# Reading the interface of a minibinder against YncA

The target is YncA, a bacterial N-acyltransferase. Its site for this 68-residue minibinder combines an arginine-rich stretch of loop and helix, a largely nonpolar helical face, and a charged patch on a strand.

Target sequence: MDVRDMTAADLEAVRSIYNYSVEKTTAVWTEATRSDAEQRAWFAEKQAGGWPALVAVETDGDAVLGFATLGAFRSQPGFCRTAEHSIHVSPAARRRGVGRELLEALLVRASAMPLWAVVGVISADNVASLALHESFGFQEVGRFPGVGVKWDRRLDAVFVQKTLA

Starting binder sequence: SVEDLIDEALERAKELVKDDPDVEVDLVDYYDEDGDGDDDDDENLVILLYAAKDGRITRLFEYTFKRR

The predicted pose of the binder on its target:
């Protein structure tokens, strides 16, 4: 398994992984899947903003196992030293170290940027992800009960943060 | 096998928390790590587990096994 920069050739596979998260999990708090046009716009925005967008791929193939990105935490300019991350792993590639490799690589990229902190927002029911982040030195900095909704269920948001500088 | 080592790690962690039946133990992830030698027969499998109660992590476990 290798982690590398995402390219346009990866976008359909990345979209499929993202849409699985939308349709089948609480990792993404929308029920609206992303279209091909929306995927291309998303990637163009990452490139324009200079944000890392990474894929994990099979060593001897091009099969995308997962992806990870950094992005703006919030739009006000004073948040410019804080990035928010997202990580998505293909269901077929779960529990193979893909999430760990993506998070590790993403933190290496973050350390080379003018950032003081990386923040993740994780649904409280995703205990495995919370544990993975804790193993990388993220700390829970806030928990908001019932602030999200999906499938008419209330979802709790857990904010985790790793201080870089 | 990897599954056998994961099962062993789970049993070790569950034994350490068996006094509280409300504690859940499960797999976070696993990965290969180089051993203290230069060839493939020195590779280790690292297994990360969590213990949680009421959806809150109480403990992490990390176990390292020689590949077999």
């Amino acid at each position: 398994m290798d982690v590398r920069d995402m390219t346009a050739a990866d976008l359909e596979a990345v979209r499929s992984i993202y849409n699985y998260s939308v349709e089948k999990t609480t990792a993404v708090w929308t029920e609206a899947t992303r279209s091909d046009a929306e995927q291309r716009a998303w990637f163009a925005e990452k490139q324009a903003g200079g944000w890392p967008a990474l894929v994990a791929v099979e060593t001897d193939g091009d099969a995308v196992l997962g992806f990870a990105t950094l992005g703006a935490f919030r739009s006000q300019p004073g948040f410019c030293r804080t990035a928010e991350h997202s990580i998505h792993v293909s269901p077929a590639a779960r529990r193979r170290g893909v999430g760990r490799e993506l998070l590790e690589a993403l933190l290496v990229r973050a350390s080379a940027m003018p950032l003081w902190a990386v923040v993740g927002v994780i649904s409280a029911d995703n205990v495995a992800s919370l544990a993975l982040h804790e193993s990388f030195g993220f700390q829970e900095v806030g928990r908001f009960p019932g602030v999200g909704v999906k499938w008419d269920r209330r979802l709790d948001a857990v904010f985790v943060q790793k201080t870089l500088a | 096998s990897v599954e056998d080592l994961i099962d062993e790690a789970l049993e070790r962690a569950k034994e350490l928390v068996k006094d509280d039946p409300d504690v859940e133990v499960d797999l976070v992830d696993y990965y290969d790590e180089d051993g203290d030698g230069d060839d493939d027969d020195d590779e280790n499998l690292v297994i990360l587990l969590y213990a949680a109660k009421d959806g809150r992590i109480t403990r992490l476990f990390e176990y390292t096994f020689k590949r077999r």

All structures and binding outcomes here are computational predictions, and none has been measured. Each design is made from the best one so far, called the incumbent, and compared with it. Mutations are always in the binder.

## L27A + D29M

Q: What do L27A + D29M, both on the binder's first strand, do?

A: Predicted affinity falls, and the starting design remains the incumbent. Leu27 packs against target Arg95, and Asp29 hydrogen-bonds to the backbone of target Gly97. The variant cannot be placed reliably. Alanine has less reach and methionine lacks the carboxylate, so either could be responsible.

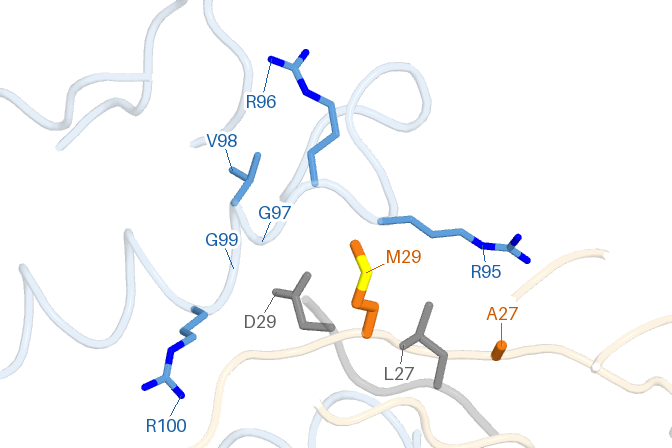
D29M and L27A beside target Arg95 to Arg100, with old side chains gray, new ones orange and target residues blue. The close-ups each come from a single predicted structure, whose polar contacts are dashed; only those that persist from model to model count as bonds in the text.

## D29H + Y31D + R56D

Q: How does the binder fare with D29H + Y31D + R56D, on strands one and three?

A: The model finds it less likely to bind, and the mutations are dropped. Besides Asp29's backbone bond, they put at risk Tyr31's hydrogen bond and packing with target Arg100, and Arg56's salt bridge to target Glu140. Aspartate at 56 could repel that glutamate, but no dependable pose emerges to confirm it.

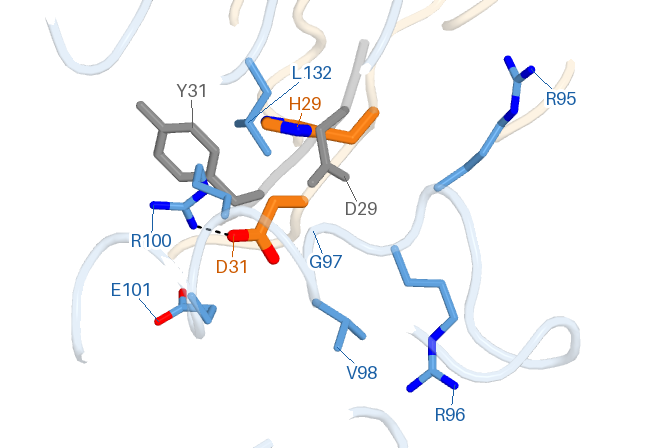
D29H and Y31D near target Arg95, Gly97 and Arg100.

## R56K

Q: What follows from R56K alone, on the third strand?

A: Predicted affinity is about the same, so the incumbent stays. Arg56 pairs with target Glu140 while packing against the like-charged target Arg143, whereas lysine only grazes Arg143. Losing an attraction may be offset by easing a repulsion.

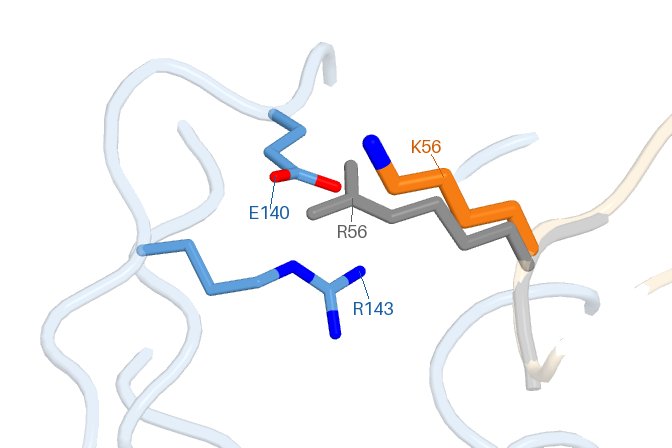
R56K with target Glu140 and Arg143.

## L27K + V28I + Y30E

Q: Where do L27K + V28I + Y30E leave the first strand?

A: This design is expected to be a weaker binder and is set aside. In the incumbent, Leu27 and Tyr30 pack on target Arg95, Tyr30 also bonds to its backbone, and Val28 rests on target Ala131 and Leu132. The new arrangement is uncertain. Plausible costs include a positive lysine beside Arg95 and the loss of tyrosine's ring.

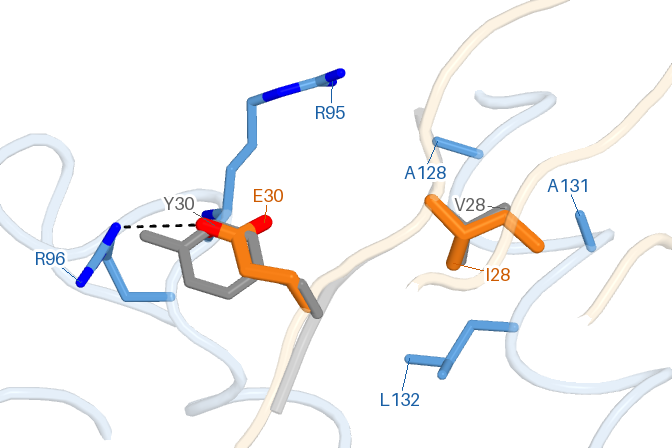
V28I and Y30E near target Arg95, Arg96, Ala131 and Leu132.

## Y31W

Q: What is the effect of Y31W, on the first strand?

A: Predicted affinity rises, and this design becomes the incumbent. Tyrosine both hydrogen-bonds to and packs on target Arg100, while tryptophan keeps only the packing. Its broader ring probably offers a better surface for the arginine's flat, charged end, outweighing the lost bond.

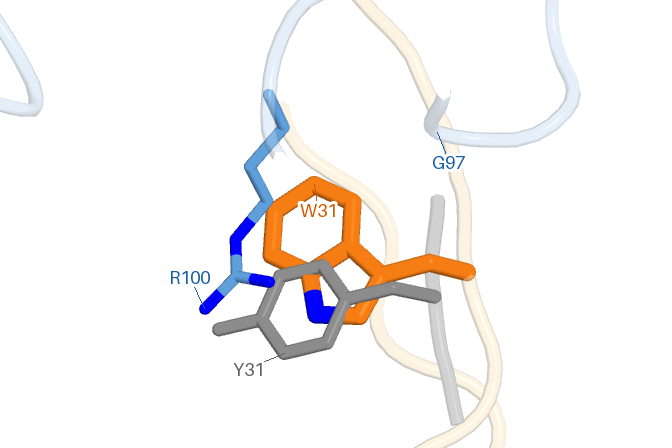
Y31W with target Gly97 and Arg100.

## E11A + I57V

Q: What comes of E11A + I57V, in the first helix and third strand?

A: The binder is more likely to bind, by the model, and both mutations carry forward. Position 11 has no lasting target contact before or after. Val57 packs on target Leu130 and Ala131 just as isoleucine does, and binder Tyr30 loses its bond to the Arg95 backbone. These contacts do not explain the gain, though valine may fit more snugly or alanine may steady the helix.

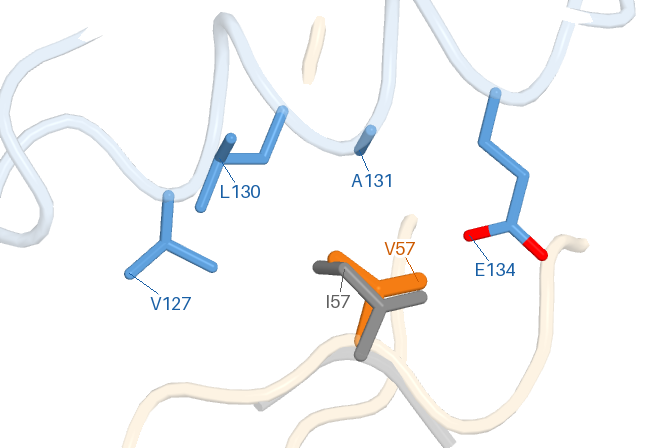
I57V against target Val127, Leu130, Ala131 and Glu134.

## L10F + D20L + K53R

Q: How do L10F + D20L + K53R, in the first helix, a loop and the second strand, compare?

A: They give what is expected to be a stronger binder, the new incumbent. None of these positions holds a steady contact with the target in either design. An indirect effect on the binder's fold is possible, but no single mutation can be credited.

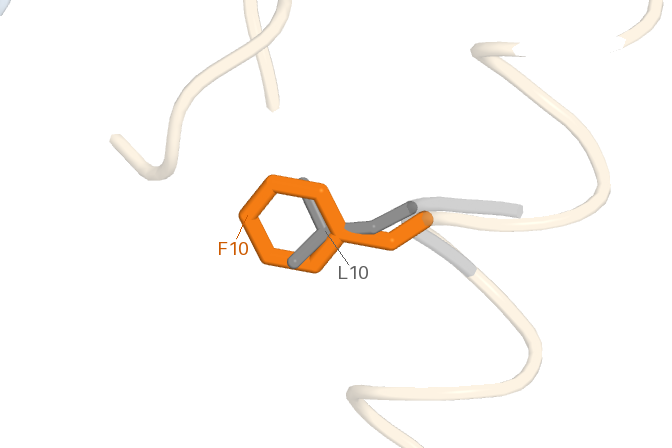
L10F, with no target residue close enough to be drawn.

## E33T + Y50R + L60P

Q: What happens with E33T + Y50R + L60P, one on each strand?

A: Predicted affinity falls sharply, and the design is discarded. In the incumbent, Glu33 forms a salt bridge with target Arg100. Tyr50 covers target Val127, Ala128 and Ala131, and Leu60 lies on target Ala131, Glu134 and Ser135. The model cannot settle on a pose for the variant. Threonine removes a charge pair, arginine brings charge to a nonpolar patch, and proline may disrupt the strand.

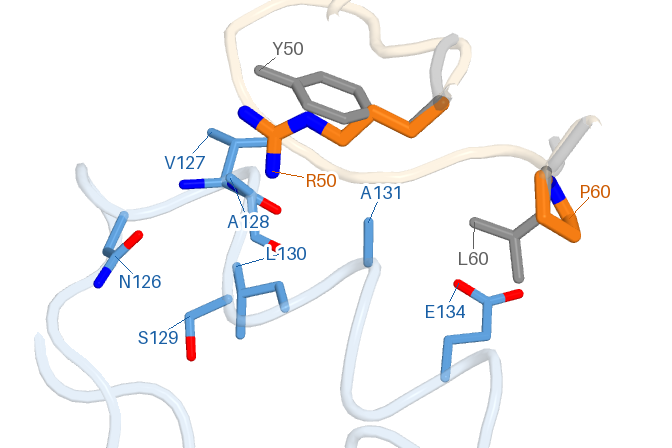
Y50R and L60P, laid onto the earlier design's pose, near target Val127, Ala128, Ala131 and Glu134.

## D36E

Q: What does D36E, in a binder loop, do?

A: Predicted affinity is essentially unchanged, and the incumbent keeps Asp36. Neither residue stays in touch with the target, and the swap preserves the charge, which fits the neutral result.

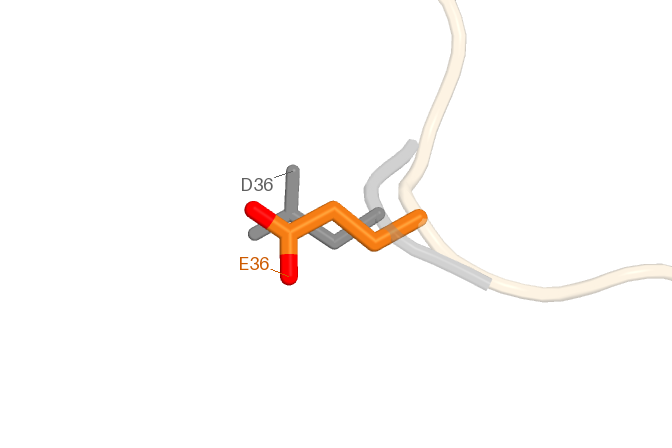
D36E, with no target residue near enough to be shown.

## D29S + V57P

Q: How does the design with D29S + V57P, on strands one and three, perform?

A: It is far less likely to bind, by the model, and is not kept. By now Asp29 packs on target Arg95 and bonds to the backbones of Arg96 and Gly97, while Val57 sits on target Leu130 and Ala131. The variant has no trustworthy placement. Serine is shorter and uncharged, and proline lacks the backbone NH used in strand pairing, so both could contribute.

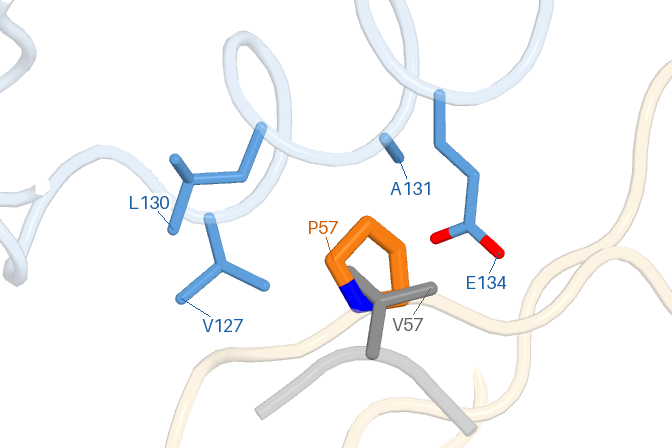
V57P, laid onto the earlier design's pose, beside target Leu130 and Ala131.

## Y50M + A52N + L60Y

Q: What results from Y50M + A52N + L60Y, on strands two and three?

A: A much weaker binder is expected, so the incumbent stands. Tyr50 and Leu60 both pack on the helix around target Ala131, and Ala52 just brushes target Val127. Where the variant would sit is unclear. Removing a ring at 50, adding polarity at 52 and adding bulk at 60 could each spoil a close fit.

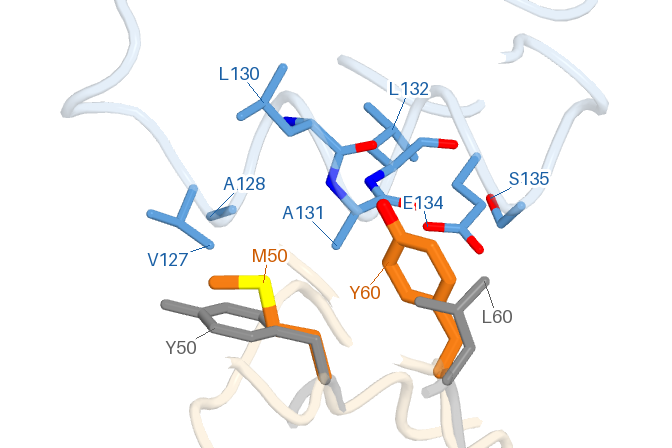
L60Y and Y50M, laid onto the earlier design's pose, along target Val127, Ala131 and Ser135.

## E33W + R56D + L60Y

Q: What do E33W + R56D + L60Y, on strands one and three, bring?

A: Predicted affinity falls steeply, and none is retained. They replace the binder's salt-bridge partners for target Arg100 and Glu140, along with the leucine on target Ala131, Glu134 and Ser135. No reliable complex is predicted. R56D and L60Y each appear in an earlier weaker design, but neither is tested alone.

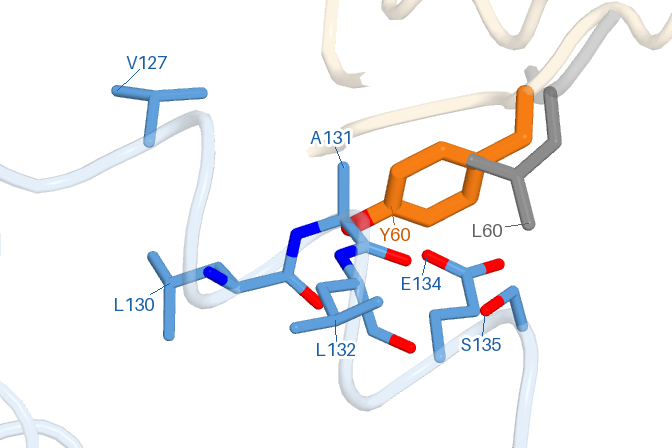
L60Y, laid onto the earlier design's pose, near target Ala131, Glu134 and Ser135.

## D29E + E33Y

Q: How do D29E + E33Y, both on the first strand, turn out?

A: By the model, this design is less likely to bind, and the incumbent holds. Glu29 keeps Asp29's packing on target Arg95 and its bond to the Gly97 backbone. It also packs on Gly97 and trades the Arg96 backbone bond for ones to Val98 and Arg100. Binder Tyr30 gains a backbone-to-backbone bond with Arg95 and packs on Arg96.

Tyr33, however, makes no steady contact in place of Glu33's salt bridge to Arg100. That loss or a shift in the strand may outweigh the new contacts.

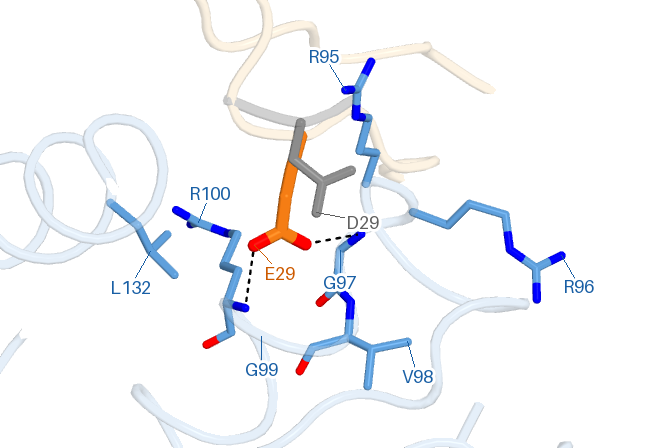
D29E among target Arg95, Arg96, Gly97, Val98 and Arg100.

## D22G + L48F + E62T

Q: What is the outcome of D22G + L48F + E62T, in a loop and strands two and three?

A: Predicted affinity rises, and all three pass into the new incumbent. Leu48 hardly reaches target Ser135, whereas Phe48 packs on both Leu132 and Ser135. Binder Tyr30 also gains a backbone-to-backbone bond with target Arg96. Positions 22 and 62 have no persistent target contact either way. A ring filling spare room is an appealing explanation, although this design does not isolate it.

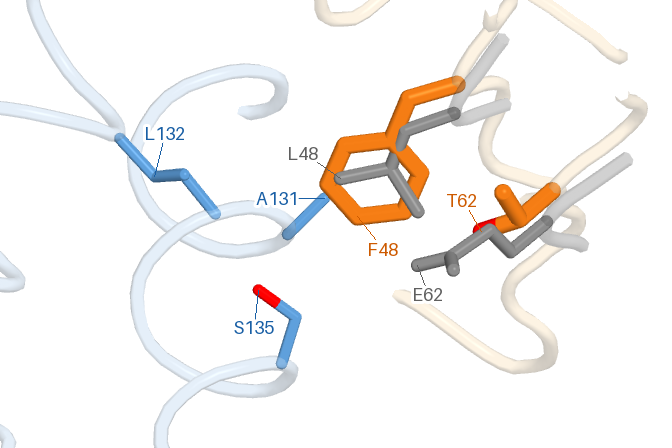
L48F and E62T with target Ala131, Leu132 and Ser135.

## L27K + V57I + L60E

Q: How does the binder respond to L27K + V57I + L60E, on strands one and three?

A: It is expected to be a far weaker binder, and the mutations are rejected. The original residues pack on target Arg95 (Leu27), Leu130 and Ala131 (Val57), and Ala131, Glu134 and Ser135 (Leu60). The variant's position is unresolved, but lysine near Arg95 and glutamate near Glu134 would both bring like charges together. Isoleucine at 57 is compatible with a pose in the starting design.

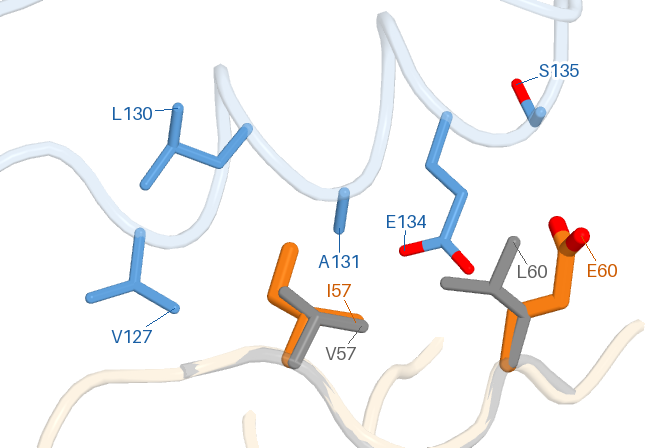
V57I and L60E, laid onto the earlier design's pose, near target Leu130, Ala131, Glu134 and Ser135.

## F48L + Y50W + R56Q

Q: What follows from F48L + Y50W + R56Q, on strands two and three?

A: The model finds binding much less likely, leaving the incumbent in place. The mutations shrink the side chain on target Leu132 and Ser135, enlarge the ring on Val127, Ala128 and Ala131, and remove the charge paired with Glu140. No convincing pose results. Earlier incumbents accommodate Leu48, and Lys56 is tolerated without the salt bridge, so crowding by tryptophan is a suspect, though unproven.

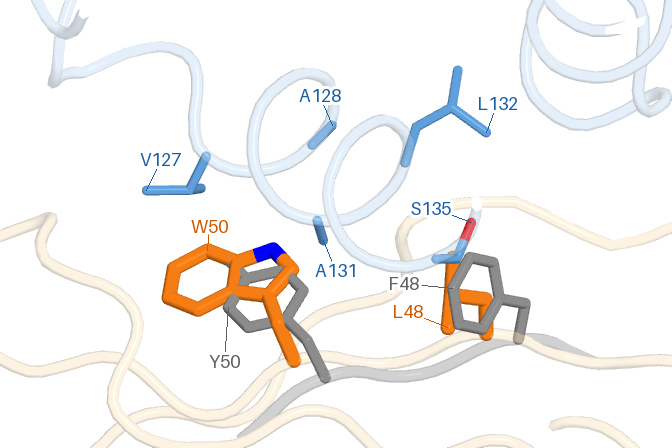
Y50W and F48L against target Val127, Ala128, Ala131, Leu132 and Ser135.

## L27M + Y30L + V57I

Q: Where do L27M + Y30L + V57I, on strands one and three, lead?

A: Predicted affinity falls a long way, and the incumbent is unchanged. Leu27 and Tyr30 pack on target Arg95, Tyr30's backbone bonds to that of Arg96, and Val57 meets target Leu130 and Ala131. The model cannot place the variant with confidence. All three replacements are nonpolar, which suggests that side-chain shape matters here, perhaps especially the ring at 30.

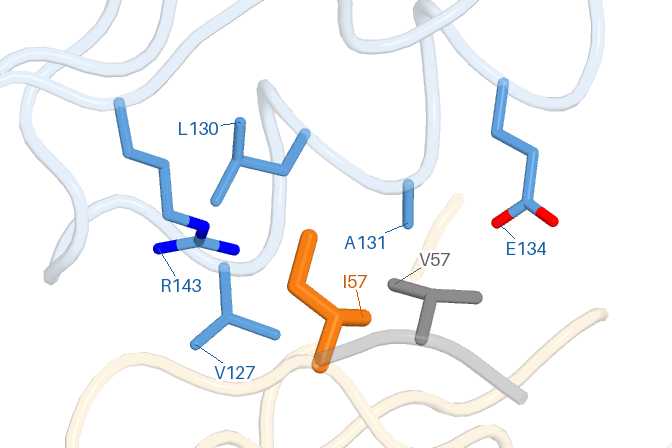
V57I near target Val127, Leu130, Ala131 and Glu134.

## The resulting binder

The best design overall is the incumbent established by D22G + L48F + E62T. Relative to the start, it carries L10F + E11A + D20L + D22G + Y31W + L48F + K53R + I57V + E62T. It is expected to be a much stronger binder, and its interface is predicted with confidence.

Final binder sequence: SVEDLIDEAFARAKELVKDLPGVEVDLVDYWDEDGDGDDDDDENLVIFLYAARDGRVTRLFTYTFKRR

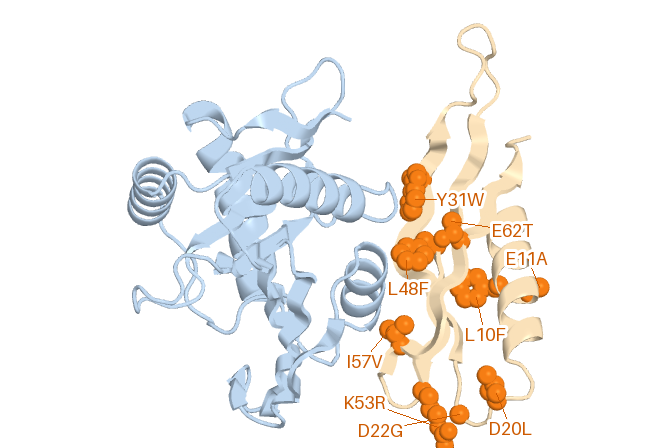
The whole final complex, with the target pale blue, the binder pale orange and side chains that differ from the start as orange spheres.

## What YncA wants from a binder

Along the target's arginine-rich stretch, the predictions favor a strand that combines packing with backbone hydrogen bonds. Binder Leu27, Asp29 and Tyr30 rest on target Arg95, with Asp29 bonding to the Arg96 and Gly97 backbones and Tyr30 to that of Arg96. A broad aromatic at 31 has the clearest support, since Y31W raises predicted affinity alone and Trp31 ends up against Arg96, Gly97 and Arg100. Glu33 seems worth keeping, although its salt bridge to Arg100 is not among the final design's main contacts.

On the target's helical face, the predictions favor closely fitting nonpolar and aromatic side chains. Binder Val28 meets Leu132, Phe48 meets Leu132 and Ser135, and Tyr50 covers Val127, Ala128 and Ala131. Val57 lies on Leu130 and Ala131, and Leu60 on Ala131, Glu134 and Ser135. Beside target Glu140, arginine and lysine at binder position 56 fare about equally.

The predictions disfavor designs with proline in the contacting strands, lysine at 27, an acid at 56, charge or extra bulk at 50 and 60, or replacements for Asp29 and Tyr30. Each of these warnings comes from combined mutations, so the individual costs remain uncertain.